Editing a minibinder against a Nocardia phosphotransferase family protein

The target is a phosphotransferase family protein from Nocardia, possibly a single domain of it. The site spans several helices, a strand and neighbouring loops, with aromatic, aliphatic and charged side chains.

Target sequence: MTRLATELTPSPSADVPTVTEAYGPELVGWRTFASEGPPADLDGWPARYLTELAELEATWTAAAAGNTLLHTDLRPDNMLRRSDGAVLAVDWAWACRGAAWMDLVALAPSIAAAGVDPDPIIATHPVTRDVDPAAVDAFVCALAGYWAVACRKPGPPRSPRLRGHQSAFARVAIGWLACRLGWQ

Starting binder, 68 residues: MSQLEELEILYREHGLSDEQIEDVKRELRKISPDDNGWTLNQVVKALRKVAEKYPEIDASEIKMAMTF

The two are predicted to dock like this:
């Protein structure tokens, strides 16, 4: 996937947006809940800490800023995202410019969903082991907020699995984030 | 399958009509006529331009379905 996409992608100087331009507008879920009022079914840890989650989320674009060309391909198995079970052949090389660690951290919720603790990987991998934990936390927070909002929307007409997938990833990311932050 | 054919499947899953899909194809083909070779940013820009005409198209939702 990554190797093939790199070989087929245009010059690195092509029109490649920053993480803020590419995903700033969408990764706003906790701030959306905080400003518009949380949904009635938001409960437990994220409801208790909604203000703090929104504040942490607001730092995510600065935390993930950088000049590394990123794929933003979070899915080791793309088949889970398609309603007909088909795999998308397209791999998004150079989706944005951002921090070198972002693609690995973005994969971590999939690792956790498979029953593997992602924290030892984050702690030892060369691209993440020296990264400020607060920066990783801000980005994980932003992903969790996106999935928490998105899973509550009506499903697309012919994509019946999308909201279930987003709900599962929200649960995994919130749980992992709660573990990382240690907020009582 | 071409990149365009895969995108067309995704657009139908998200409820775009044949007319709306043809408008997206027209925008993409202005960038490249080969039905391949578009970046994510180019695909999103084409979709957003069509969404200006059709407010029911949720371009951000479709972008996120292709990525996160």

Nothing here is measured: every structure and binding effect is a model's prediction. Each candidate edits the incumbent, the best binder so far, and is compared with it.

Before K63E+M64Q+F68T goes on an order sheet, does it hurt binding?

Prediction: Yes, binding suffers badly. In the incumbent, helix 4's Lys63 pairs with target Glu26, while Met64 and terminal Phe68 cover hydrophobic residues including target Tyr23. Reversing the charge and making both anchors polar plausibly explains why no reliable pose emerges.

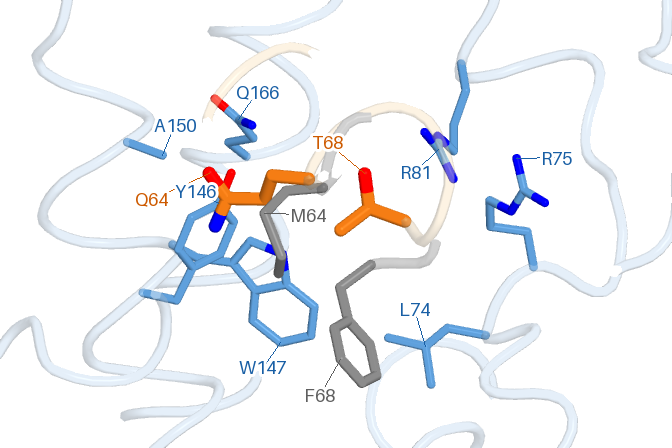
F68T and M64Q, overlaid on the incumbent's pose near target Leu74, Tyr146 and Trp147, with old side chains gray, new ones orange and target residues blue. Only one of the repeated predictions is pictured each time, with dashes for its possible hydrogen bonds; the text counts only contacts that most of the models share.

Would you expect R48N+E61Y to destabilise the complex?

Prediction: Yes, probably severely. Helix 3's Arg48 loses its salt bridge to target Glu26, and helix 4's Glu61 loses those to target Lys153 and Arg163. In a shifted pose, Tyr61 touches target Tyr146 and Leu162 and forms hydrogen bonds, apparently too little compensation.

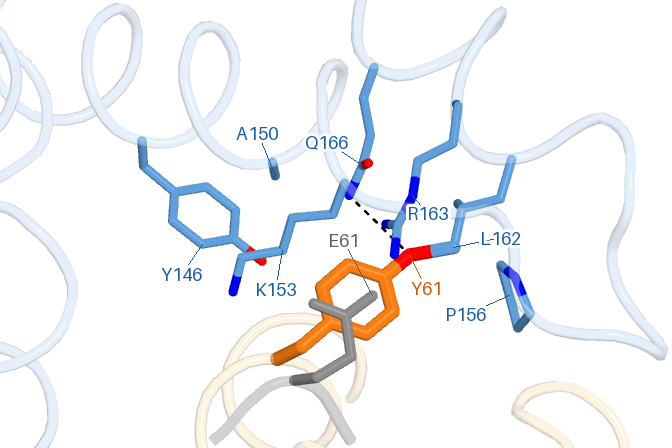
E61Y among target Tyr146, Lys153, Leu162 and Arg163.

Is E13T+K63E+F68K better, worse or a tie?

Prediction: Much worse. No dependable pose forms. Helix 1's Glu13 originally contacts target Arg158, but the likelier problems are an acid at 63 facing target Glu26 and a charge replacing Phe68 beside target Phe139 and Leu143.

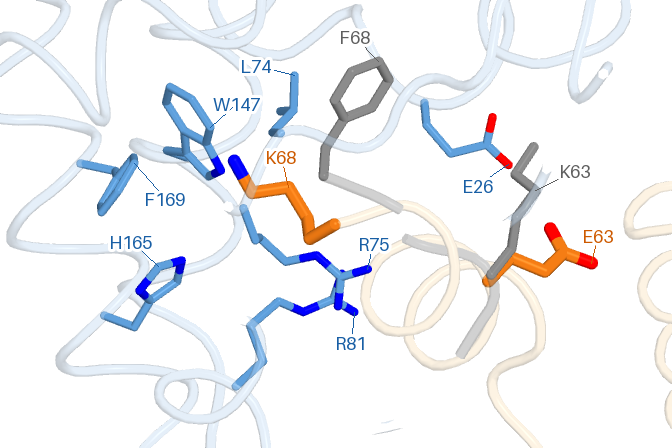
F68K and K63E, overlaid on the incumbent's pose near target Glu26, Leu74 and Trp147.

Does E6D+I9W hurt binding?

Prediction: Yes, binding suffers. On helix 1, Glu6 hydrogen-bonds to the backbone of target Ala89; the shorter Asp6 instead sits near target Asp91, a like charge. Trp9 reaches target Arg81 where Ile9 has no stable partner, but the pose moves.

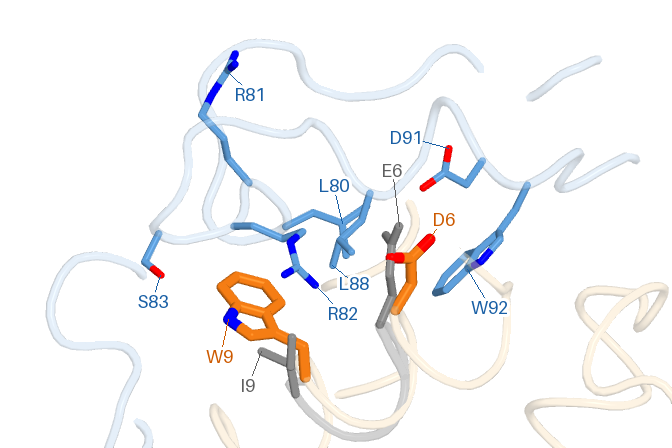
E6D and I9W near target Arg81, Leu88 and Asp91.

Would T39F+N41Q destabilise the complex?

Prediction: Yes, probably greatly. The binder's loop residue Thr39 only grazes target Trp92, whereas Phe39 meets target Pro10. Helix 3's Gln41 keeps Asn41's contact with target Pro17. The binder shifts, losing Val43's packing and Met66's hydrogen bond with target Trp92, which may outweigh the gain.

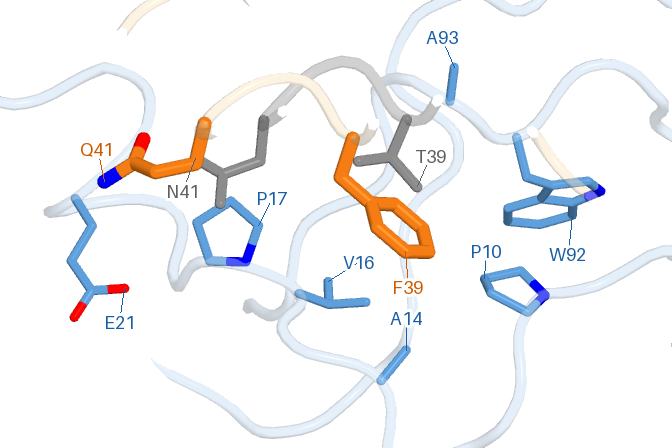
T39F and N41Q near target Pro10, Pro17 and Trp92.

Tag M64I+M66K+F68R: better, worse or tie?

Prediction: Far worse. The binder finds no convincing position. Met66 on helix 4 normally rests against target Trp92, and Met64 and Phe68 against other aromatics. Two new charges probably suit this hydrophobic surface poorly; Ile64's own effect is unknown.

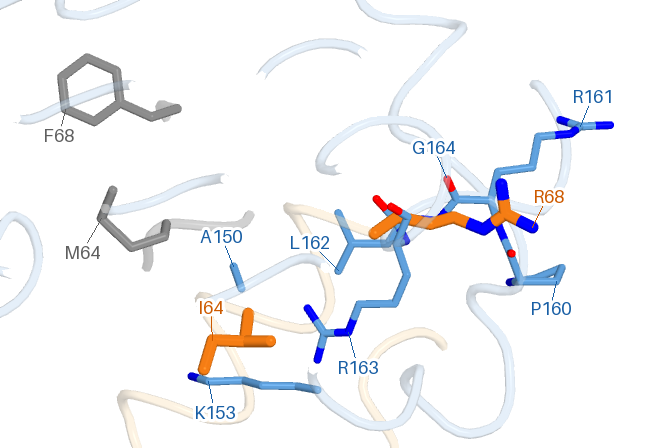
F68R and M64I, overlaid on the incumbent's pose near target Lys153, Leu162 and Arg163.

Before L40R+N41S is ordered, does it hurt binding?

Prediction: Yes, heavily. On helix 3, Leu40 lies against target Trp92 and Ala95, and Asn41 against target Pro17. A long charged side chain and a smaller polar one may undo this packing, though the pose is too uncertain to tell.

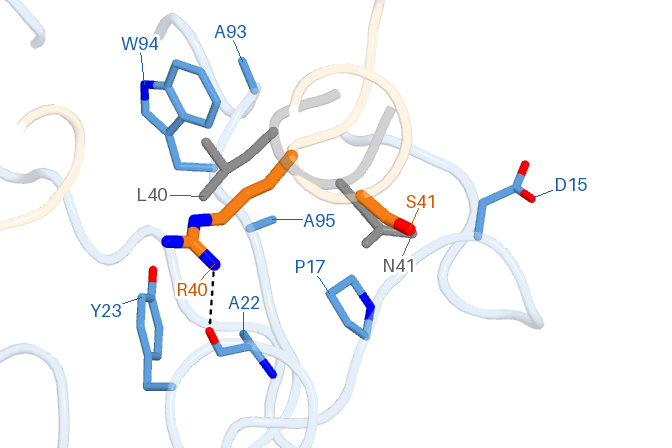
L40R and N41S near target Pro17, Trp94 and Ala95.

Would you expect I9V+R48Y+E61Y to destabilise the complex?

Prediction: Yes, likely by a lot. No trustworthy pose results. Ile9 has no consistent contact to lose, so suspicion falls on the tyrosines, which cannot form salt bridges with target Glu26, Lys153 or Arg163.

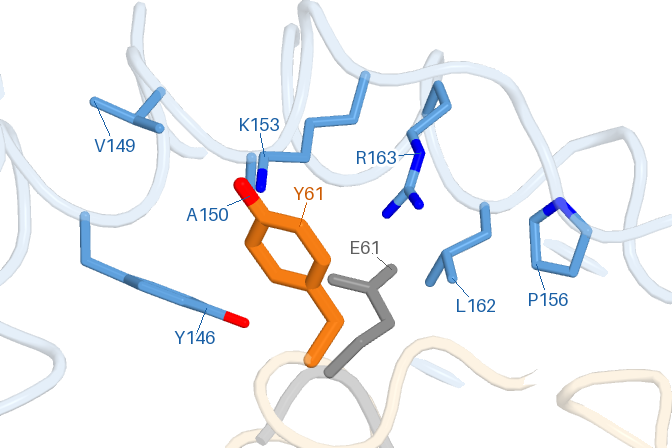
E61Y near target Tyr146, Lys153 and Arg163.

Is E61D+T67R better, worse or a tie?

Prediction: A tie, roughly. Asp61 preserves both salt bridges, to target Lys153 and Arg163. On helix 4, Thr67 contacts target Tyr23 and Arg81; in the shifted pose, Arg67 instead hydrogen-bonds to target Thr72 and leans on target Asp73 and Trp94. The exchange appears even, and the incumbent stays.

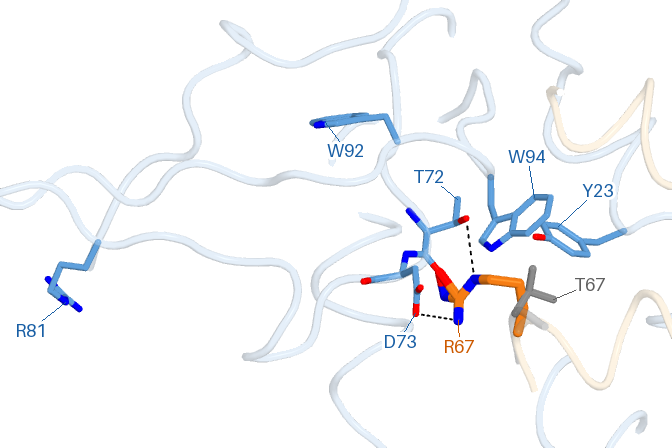
T67R among target Thr72, Asp73 and Trp94.

Does E13D+V43I hurt binding?

Prediction: No, it helps. Asp13 keeps Glu13's packing and backbone hydrogen bond with target Arg158, while helix 3's Ile43 loses Val43's contact with target Trp92. These contacts do not explain the gain. New hydrogen bonds elsewhere might: binder Gln3 and Asn41 reach the backbones of target Asp91 and Asp15, respectively. Both edits carry forward into the new incumbent.

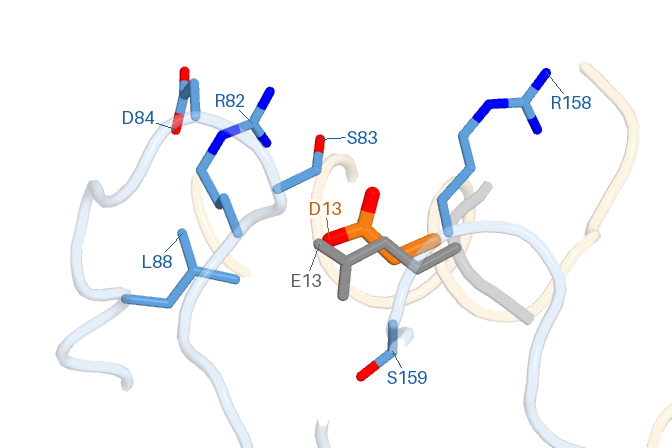
E13D near target Arg158 and Ser159.

Would I9W+R48S+E61Y destabilise the complex?

Prediction: Yes, probably drastically. The model cannot place this candidate reliably. Ile9 now nestles against target Arg82 and Leu88, where tryptophan may be too bulky, and the other edits remove the charges behind three salt bridges.

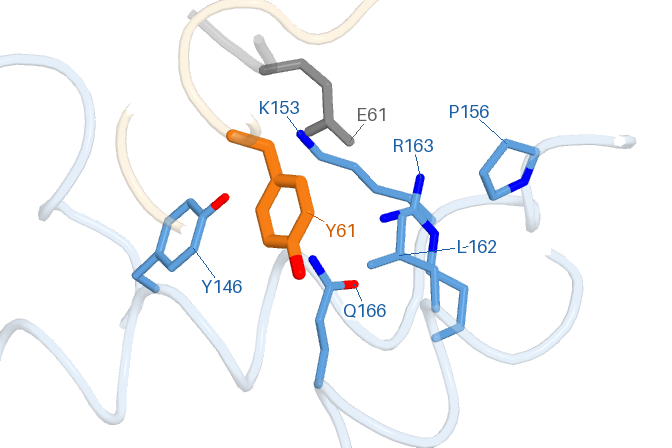
E61Y beside target Lys153, Leu162 and Arg163.

Tag L40I+F68Q: better, worse or tie?

Prediction: Much worse. The binder moves, and Ile40 meets target Ala93 and Trp94 rather than Trp92 and Ala95. Phe68's ring sits among target Tyr23, Phe139 and Leu143; polar Gln68 touches only target Leu162. Vacating that hydrophobic cluster seems the larger cost.

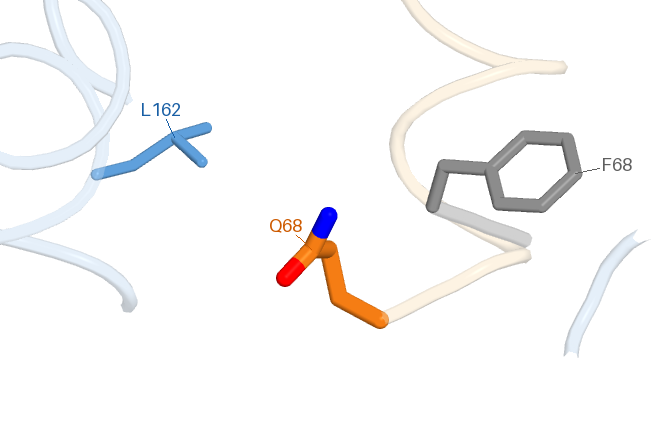
F68Q beside target Leu162, with the old binder overlaid on the new pose.

Before E6L+N41S+S60D goes on an order sheet, does it hurt binding?

Prediction: Yes, binding suffers greatly. Leu6 loses Glu6's hold on target Val90. Ser41 merely brushes target Asp15 and Pro17, dropping Asn41's hydrogen bond. Helix 4's Ser60 hydrogen-bonds to target Glu26, whereas Asp60 brings a like charge close and probably repels it.

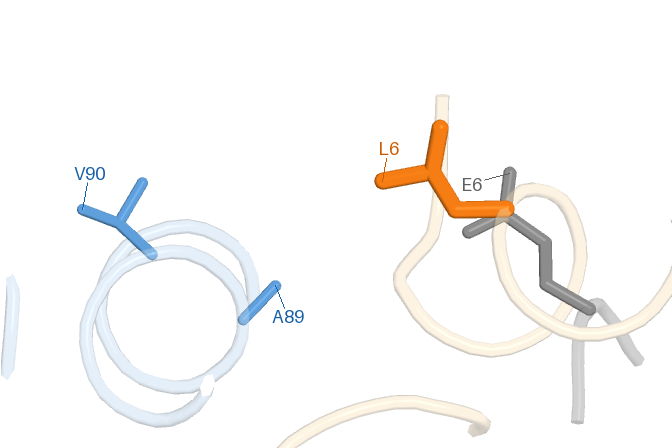
E6L near target Ala89 and Val90.

Would you expect D13K+E61F to destabilise the complex?

Prediction: Yes, likely severely. No credible pose appears. Lysine replaces an acid next to target Arg158, and phenylalanine cannot pair with target Lys153 and Arg163. Both plausibly mismatch this positive region.

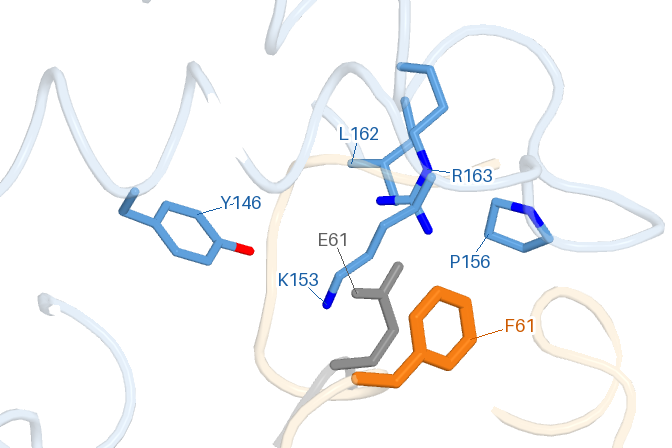
E61F, overlaid on the incumbent's pose near target Lys153 and Arg163.

Is E6L+E61D+M64F better, worse or a tie?

Prediction: Better. The pose shifts. Met64 lies against target Tyr23, Glu26 and Tyr146; Phe64 settles among target Leu27, Leu143, Tyr146 and Trp147, surroundings that suit an aromatic ring. Asp61 keeps both salt bridges and adds contact with target Leu162 and a hydrogen bond to target Gln166. Leu6 loses Glu6's hydrogen bond but still touches target Val90. No edit is isolated, so none takes sole credit, and all three carry forward.

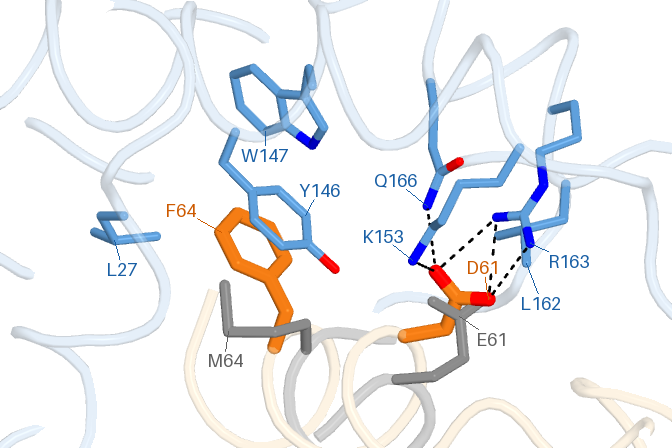
E61D and M64F among target Tyr146, Trp147, Lys153 and Arg163.

This candidate is the best overall, with a confidently modelled interface and predicted improvement over the start. It carries E6L+E13D+V43I+E61D+M64F.

Final binder: MSQLELLEILYRDHGLSDEQIEDVKRELRKISPDDNGWTLNQIVKALRKVAEKYPEIDASDIKFAMTF

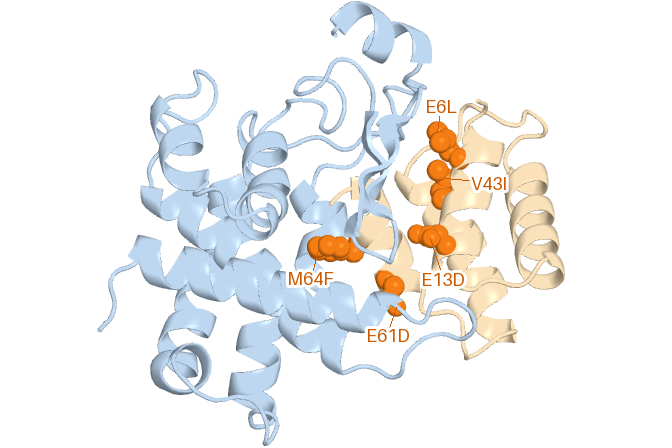
The final complex, with the target pale blue, the binder pale orange and changed side chains as orange spheres.

What does this target want? The predictions favor aromatic rings at binder positions 64 and 68, against the hydrophobic patch of target Tyr23, Leu27, Phe139, Leu143, Tyr146 and Trp147. Binder Leu7, Leu40, Ile43 and Met66 add nonpolar packing on target Trp94. Around these, they favor complementary charges: an acid at binder position 61 for target Lys153 and Arg163, and binder Arg48 and Lys63 for target Glu26.

Since every candidate combines edits, the warnings are inferences. The predictions disfavor polar or charged replacements for binder Phe68, aromatics at 61, losing Arg48, and acids at 60 or 63 near target Glu26. Extra contacts appear to be a poor trade for these salt bridges and hydrophobic anchors.